# Designing an antibody Fv against a Pseudomonas adhesin

The target is a Pseudomonas adhesin: MKRLGVPDNAAGRQMLTDHLTRSAKTDGNLINAFSNQYGKFEVRESLFMGPSGKAANFQSTFQVLDDGSRKLSTVIPLH

The starting Fv, with heavy (HC) and light (LC) chains each numbered sequentially: VH: EVQLVESGGGLVQPGGSLRLSCAASGFTFSSYNMVWVRQAPGKGLEWVAFISRKGSSTYYADTMKGRFTISRDNSKNTLYLQMNSLRAEDTAVYYCTRLPRGMSDLDVWGQGTLVTVSS VL: DIQMTQSPSSLSASVGDRVTITCSASSSVLDVYWYQQKPGKSPKPWIYRTSDLASGVPSRFSGSGSGTDFTLTISSLQPEDFATYYCQHNWVARSTFGQGTKVEIK

The two are predicted to dock like this:
Amino acid sequence: MKRLGVPDNAAGRQMLTDHLTRSAKTDGNLINAFSNQYGKFEVRESLFMGPSGKAANFQSTFQVLDDGSRKLSTVIPLH
Amino acid sequence: EVQLVESGGGLVQPGGSLRLSCAASGFTFSSYNMVWVRQAPGKGLEWVAFISRKGSSTYYADTMKGRFTISRDNSKNTLYLQMNSLRAEDTAVYYCTRLPRGMSDLDVWGQGTLVTVSS
Amino acid sequence: DIQMTQSPSSLSASVGDRVTITCSASSSVLDVYWYQQKPGKSPKPWIYRTSDLASGVPSRFSGSGSGTDFTLTISSLQPEDFATYYCQHNWVARSTFGQGTKVEIK
Repeated sequence: MKRLGVPDNAAGRQMLTDHLTRSAKTDGNLINAFSNQYGKFEVRESLFMGPSGKAANFQSTFQVLDDGSRKLSTVIPLH
Repeated sequence: EVQLVESGGGLVQPGGSLRLSCAASGFTFSSYNMVWVRQAPGKGLEWVAFISRKGSSTYYADTMKGRFTISRDNSKNTLYLQMNSLRAEDTAVYYCTRLPRGMSDLDVWGQGTLVTVSS
Repeated sequence: DIQMTQSPSSLSASVGDRVTITCSASSSVLDVYWYQQKPGKSPKPWIYRTSDLASGVPSRFSGSGSGTDFTLTISSLQPEDFATYYCQHNWVARSTFGQGTKVEIK
């Protein structure tokens, strides 16, 4: 997060959340899907360019809700 | 039966080192992200470190940064915590924990292993 | 880092009482997770994503909240609910716990 220039505050968290929410609507970034006792899930990979001009790949997992919408569940920065 | 069993705790002097192990059974270990959590006697829970299912991503609490190393051996179904430069405030029960796929809760906890850092 | 502050630190209540535990984040978070820990035991997942009960958790437990303020409520306290409850925030593979709330039965 520091390397990307993302502030450690609500604005920085919203910045990343907005990116990941958009990525859940993007074709071609789905890398895995599965179901378990908690529900149905999709794993997506996206590239985020931070305010520092540096980028990182994020692996994010979304729960697929009954109405077809996606709720962000987990986020793992990739190296 | 899903189980996590920690070992390797004990008494160690300040400045010393210790390696904790966590043996996993009853599930596909390589499919799960893992976390170490500690609890000082009479105190609350403190998150220590995270490792991704393949071991490619690791994260640490700021107070442990540079002193602790989380690792895993998926062929042996084992999670590790290497602790160096130990201090009295590192005295705690250390729990091995599992993140369920797709979730952020710690759904499976081991029984814990006690680390005591004392002269 | 986001700090999670629980209130009260401890409470005593009678069987049948309604009990409310709060968890306040130092800045806005998406969800919190709750754990129950009994003396001498490892913590158990209790409520995930603010309001969803973990498997086997009695329906007298509920969770709610958003932003910075979250609650765990026991509608009618039972003797088996004696425990310490922890809230947790997770963000980008990092996490913080509240300091815990100890619930004692009078």

Nothing here is measured: all structures and effects on binding are model predictions.

## Round 1

Problem: Is this binder improved by HC S56T+Y59D+S104R?

Solution: It appears not; predicted binding worsens. In the template, our best design so far, HC Y59 packs against target P77 and hydrogen-bonds to its backbone. Aspartate may be too short to do so, but the variant cannot be placed reliably, leaving the cause uncertain.

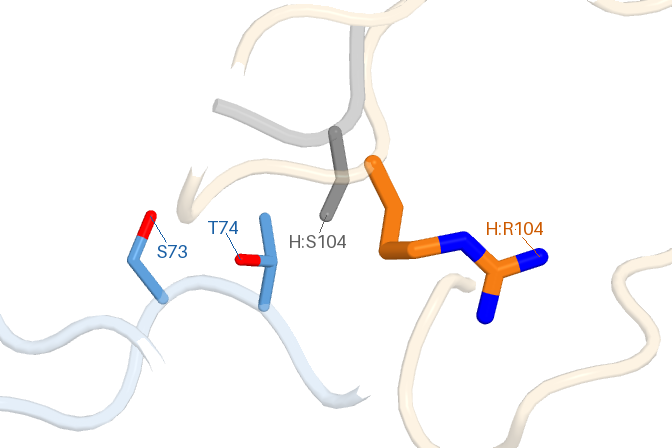
HC S104R overlaid on the template's pose near target S73 and T74, with the old side chain gray, the new orange and the target blue. The close-ups each come from a single predicted structure, whose polar contacts are dashed; only those that persist from model to model count as bonds in the text.

## Round 2

Problem: Is binding gained or reduced with HC R101I+G102I plus LC V92G?

Solution: Reduced, the model predicts, with no trustworthy pose. Glycine cannot replace LC V92's packing against target V75 and P77, and isoleucines might disturb CDR-H3's backbone hydrogen bonds to target N36 and S73.

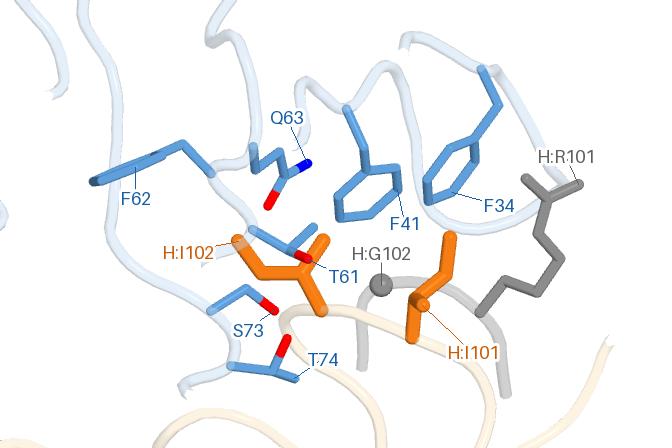
HC R101I+G102I overlaid on the template's pose near target F34, F41 and S73.

## Round 3

Problem: Does HC N33Y plus LC A54P+V92L strengthen binding?

Solution: Yes, predicted binding strengthens, and this becomes the template. LC L92 in CDR-L3 keeps valine's contacts and also reaches target M1, L16 and F58, a hydrophobic patch suited to leucine. HC Y33 in CDR-H1 packs on target I76, which asparagine only grazes, and hydrogen-bonds to Q59. LC P54 makes no steady contact. No substitution can claim the gain alone.

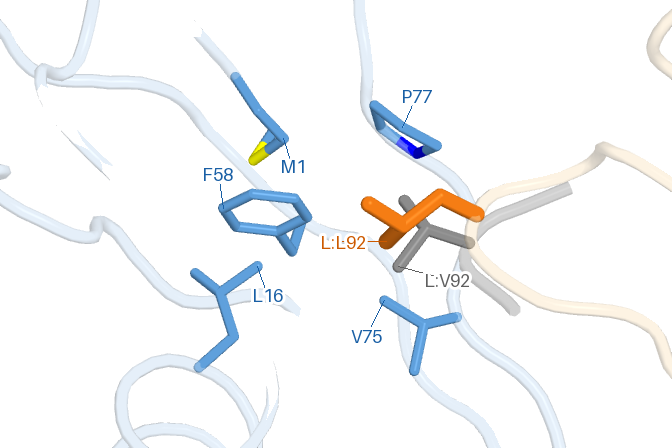
LC V92L among target M1, L16, F58, V75 and P77.

## Round 4

Problem: Is HC S57H+M103L plus LC S28E bad news for binding?

Solution: No, the prediction is neutral, so the template stays. HC H57 adds contacts with target L78, but HC Y59 loses target H79, perhaps an even trade. HC L103 packs against target Y38 as methionine does, and LC E28 has no steady partner.

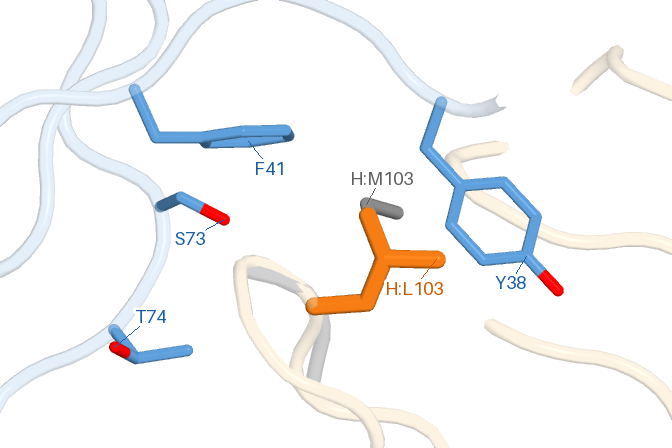
HC M103L near target Y38 and F41.

## Round 5

Problem: Is binding preserved, improved or reduced following HC S57G+S104G plus LC L30E?

Solution: Reduced, by prediction. The glycines give up HC S57's packing on target H79 and HC S104's hydrogen bond to the target S73 backbone. LC E30 loses leucine's nonpolar contact with target L72. New contacts elsewhere apparently fail to compensate.

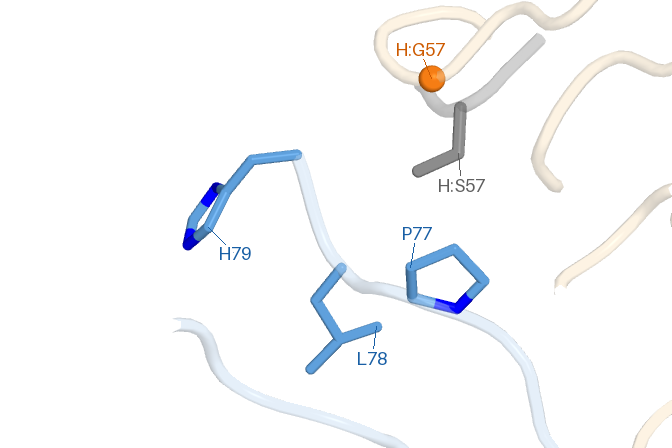
HC S57G beside target P77, L78 and H79.

## Round 6

Problem: What is the net effect of HC P100V plus LC R49F+L92T?

Solution: A large predicted loss, without a dependable pose. Phenylalanine cannot make LC R49's hydrogen bonds to target Q63 and the Y38 backbone, and small, polar threonine probably suits the hydrophobic patch poorly.

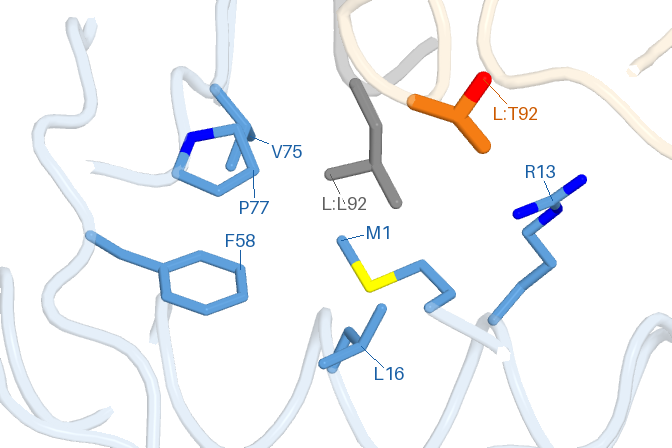
LC L92T with target M1, L16, F58, V75 and P77.

## Round 7

Problem: Is the template improved by HC Y33V+R101S+G102A?

Solution: It appears not; predicted binding falls. HC V33 merely brushes target I76 and cannot hydrogen-bond to Q59. CDR-H3 rearranges its contacts: HC A102 packs on target F34 and F41, while the backbone at HC 101 trades target N36 for T61 and T74.

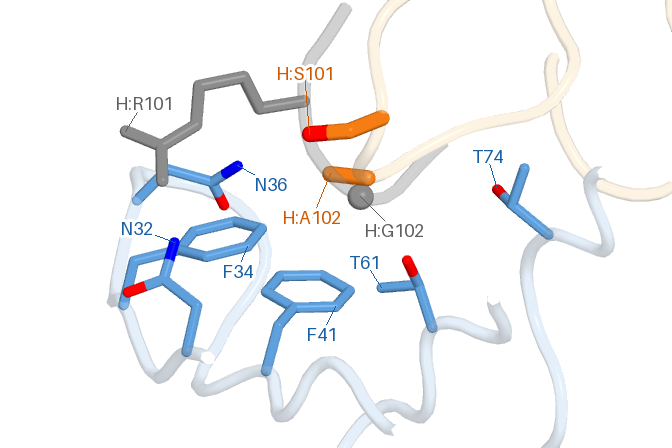
HC R101S+G102A near target F34, N36, F41, T61 and T74.

## Round 8

Problem: Is binding gained or reduced with HC F50L+P100A+R101I?

Solution: Reduced, according to the model. HC I101 keeps arginine's contacts with target F34 and N36, but HC L50 loses phenylalanine's packing on target I76. That gap may matter, as may removing proline's rigidity from CDR-H3.

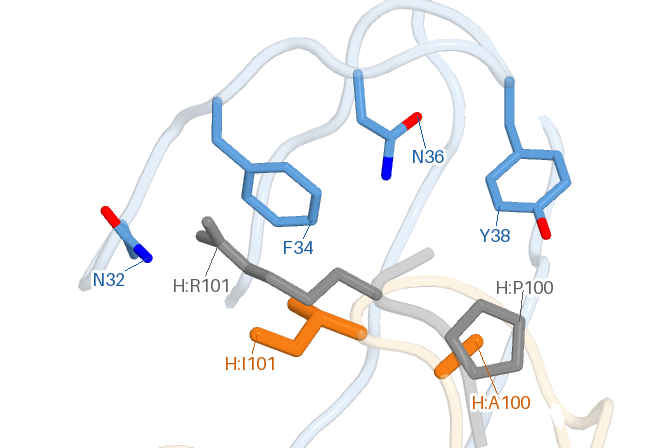
HC P100A+R101I near target F34, N36 and Y38.

## Round 9

Problem: Does HC R101A plus LC S27A+A93M strengthen binding?

Solution: No, it is predicted to weaken. LC A27 lacks the hydroxyl that bonds to target R13, and HC A101 keeps target F34 but loses the backbone bond to N36. LC M93 gains packing on target I76 while HC F50 loses it.

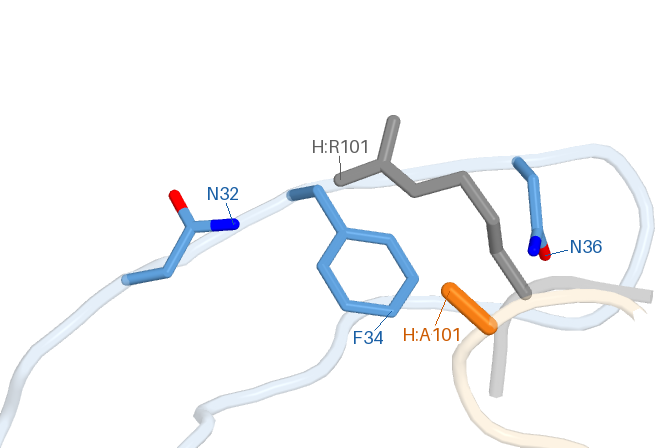
HC R101A near target N32, F34 and N36.

## Round 10

Problem: Is HC G102N plus LC S27G+A93L bad news for binding?

Solution: Yes, predicted binding suffers. HC N102 gains packing on target F34, and LC L93 on target I76 and P77. However, hydrogen bonds to target R13, N36 and H79 disappear, which may outweigh the added packing.

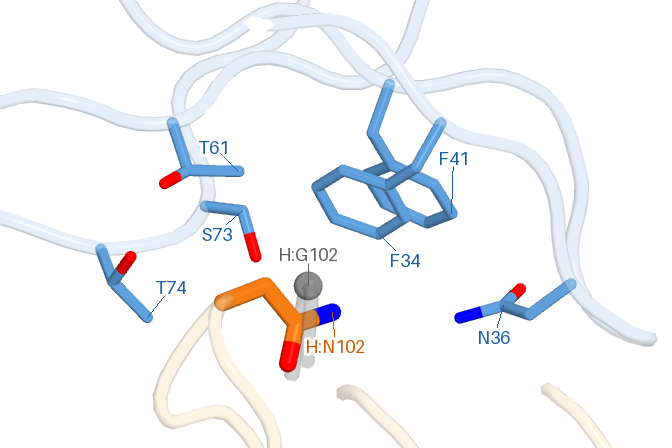
HC G102N near target F34, N36, S73 and T74.

## Round 11

Problem: Is binding preserved, improved or reduced following HC Y33Q+D107V plus LC S28D?

Solution: Sharply reduced in the prediction, and the pose is uncertain. HC D107 and LC S28 hardly contact the target, so losing the HC Y33 ring against target I76 is one suspect. Altered loop shape is another.

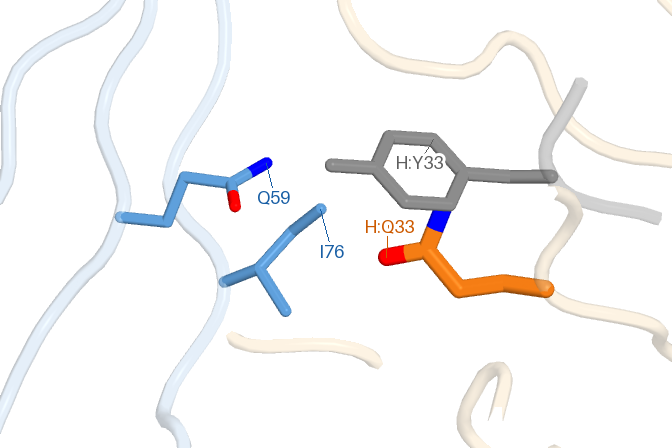
HC Y33Q overlaid near target Q59 and I76.

## Round 12

Problem: What is the net effect of HC F50W+S56L plus LC R49F?

Solution: A predicted loss. LC F49 in CDR-L2 packs on target F41, Q63 and S73 but forfeits arginine's hydrogen bonds. HC W50, though larger than phenylalanine, loses target I76, and HC L56 finds no steady partner.

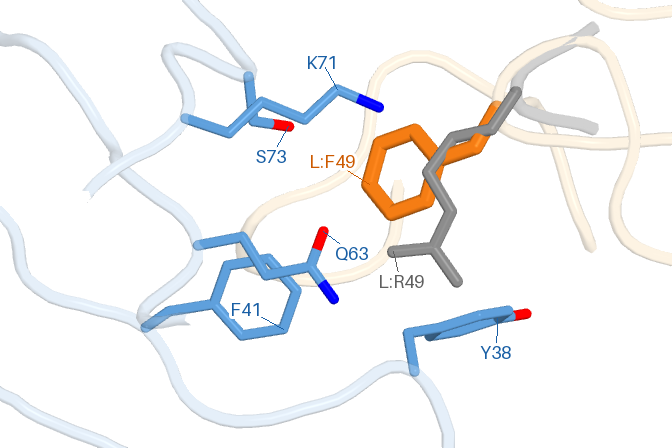
LC R49F among target Y38, F41, Q63 and S73.

## Round 13

Problem: Is the template improved by HC S104I plus LC Y48I+R49H?

Solution: It appears not; modelled binding worsens. LC I48 still packs on target Y38, but LC H49, probably too short, loses the bonds to target Y38 and Q63. HC I104 exchanges a hydrogen bond to target S73 for packing on T74.

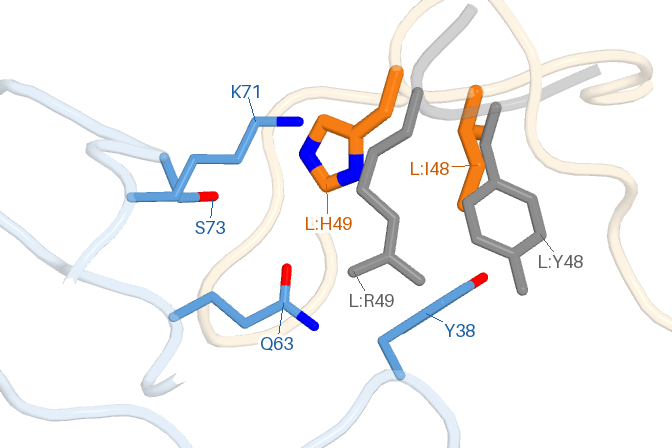
LC Y48I+R49H near target Y38, Q63 and S73.

## Round 14

Problem: Is binding gained or reduced with HC S56R+R101K+G102D?

Solution: Gained, the model predicts, giving a new template. HC D102 packs on target F34 and hydrogen-bonds to N36, whose amide suits a carboxylate, while its backbone bonds to target T61 and T74. HC M103 moves from target Y38 to Q59 and I76. HC K101 retains target F34, and HC R56 only skims target H79. The aspartate looks important but is never tested alone.

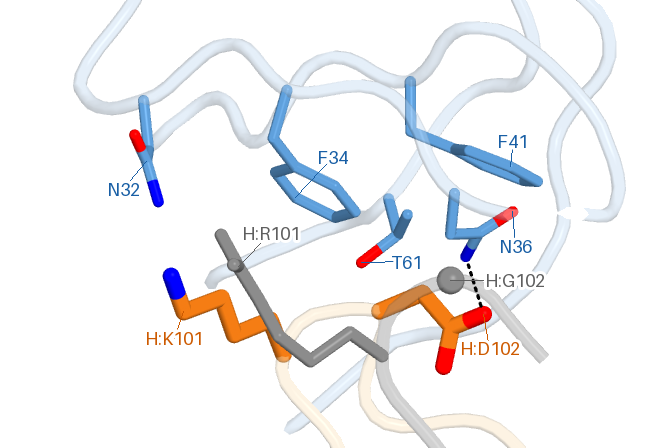
HC R101K+G102D near target F34, N36 and T61.

## Round 15

Problem: Does LC L92I strengthen binding?

Solution: No, predicted binding gets far weaker, and no reliable pose emerges. The two side chains are isomers, so shape probably matters: isoleucine branches nearer the backbone and may fit the hydrophobic patch poorly.

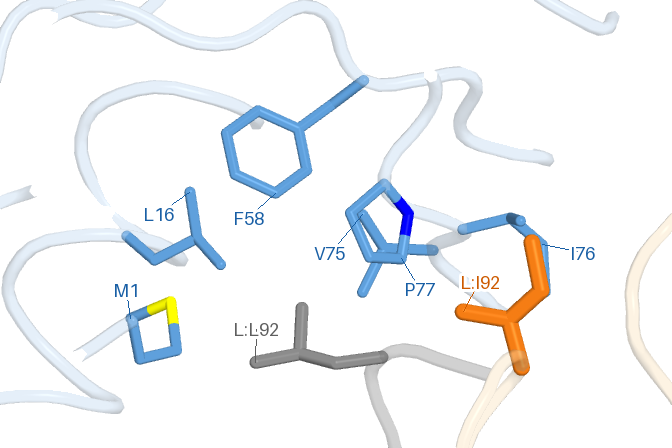
LC L92I overlaid on the template's pose among target M1, L16, F58, V75 and P77.

## Round 16

Problem: Is LC N90R bad news for binding?

Solution: No, good news: predicted binding rises, and the substitution joins the template. Asparagine only grazes target T74 and arginine makes no steady contact, so the effect seems indirect. HC S104 and D105 now engage target Y38, and HC M103 packs on target T74, although HC Y33's bond to target Q59 and HC F50's contact with target I76 lapse.

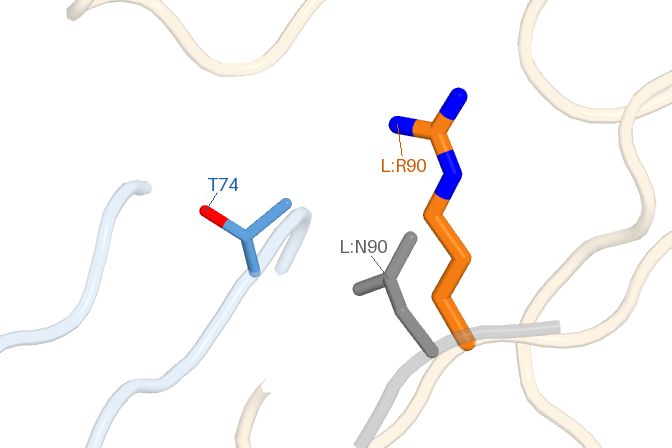
LC N90R near target T74.

## Round 17

Problem: Is binding preserved, improved or reduced following LC L92I on this new template?

Solution: Greatly reduced again, by prediction. LC I92 keeps packing on target M1 and V75 but loses L16, F58, P77 and the backbone bond with V75, supporting the shape argument. A new salt bridge from LC R94 to target D8 does not rescue it.

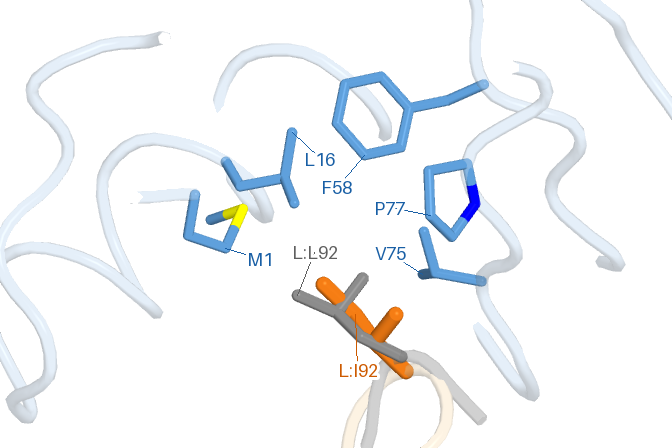
LC L92I with target M1, L16, F58, V75 and P77.

## Round 18

Problem: What is the net effect of HC Y33M+M103G plus LC D52N?

Solution: A large predicted loss. HC M33 still packs on target I76, but HC G103 gives up methionine's packing on target T74 and I76. Target Y38 also loses LC 52, HC S104 and HC D105, suggesting that CDR-H3 shifts.

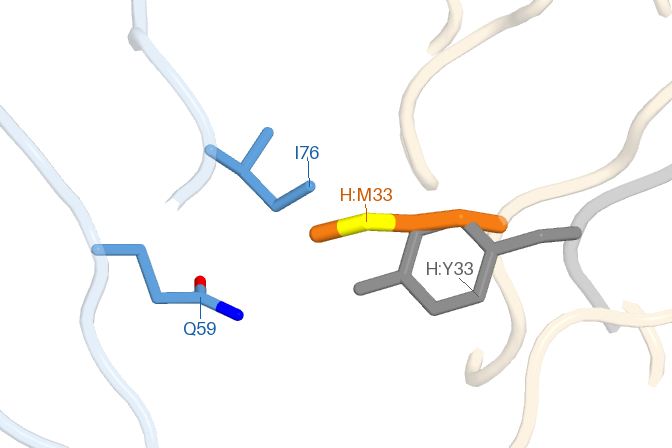
HC Y33M near target Q59 and I76.

## What this target wants

The best design comes from round 16 and carries HC N33Y+S56R+R101K+G102D plus LC A54P+N90R+V92L. It has a confident pose and is predicted to bind far better than the start.

Its sequence: VH: EVQLVESGGGLVQPGGSLRLSCAASGFTFSSYYMVWVRQAPGKGLEWVAFISRKGRSTYYADTMKGRFTISRDNSKNTLYLQMNSLRAEDTAVYYCTRLPKDMSDLDVWGQGTLVTVSS VL: DIQMTQSPSSLSASVGDRVTITCSASSSVLDVYWYQQKPGKSPKPWIYRTSDLPSGVPSRFSGSGSGTDFTLTISSLQPEDFATYYCQHRWLARSTFGQGTKVEIK

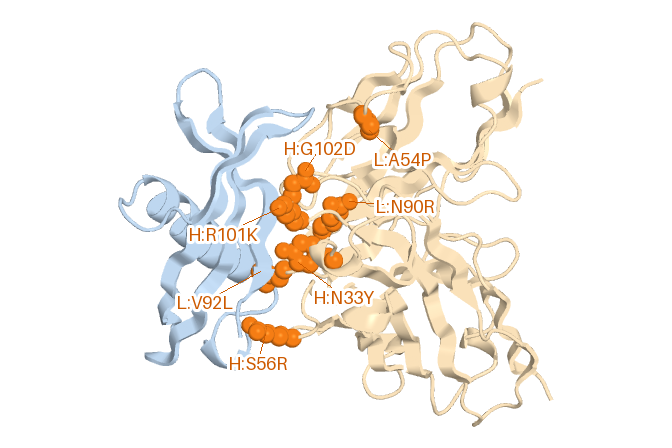
The final complex, with the target pale blue, the binder pale orange and side chains changed from the start as orange spheres.

The predictions favor nonpolar cover for the target's V75, I76 and P77 strand and the neighboring M1, L16 and F58. Leucine at LC 92 is the clearest preference, accompanied by the rings of LC W91, HC Y33 and HC Y59 and the flexible HC M103.

Around this core they favor hydrogen-bonding partners: HC D102 for target N36, HC D105 for target Y38, LC S27 for target R13, and the long LC R49 for target Q63 and S73. Arginine at LC 90 appears to help indirectly.

Above all, the predictions argue against isoleucine at LC 92. More tentatively, since those substitutions come in groups, they discourage removing the HC Y33 ring, shrinking HC M103, or giving up the hydrogen bonds of LC S27 and R49, even for extra packing.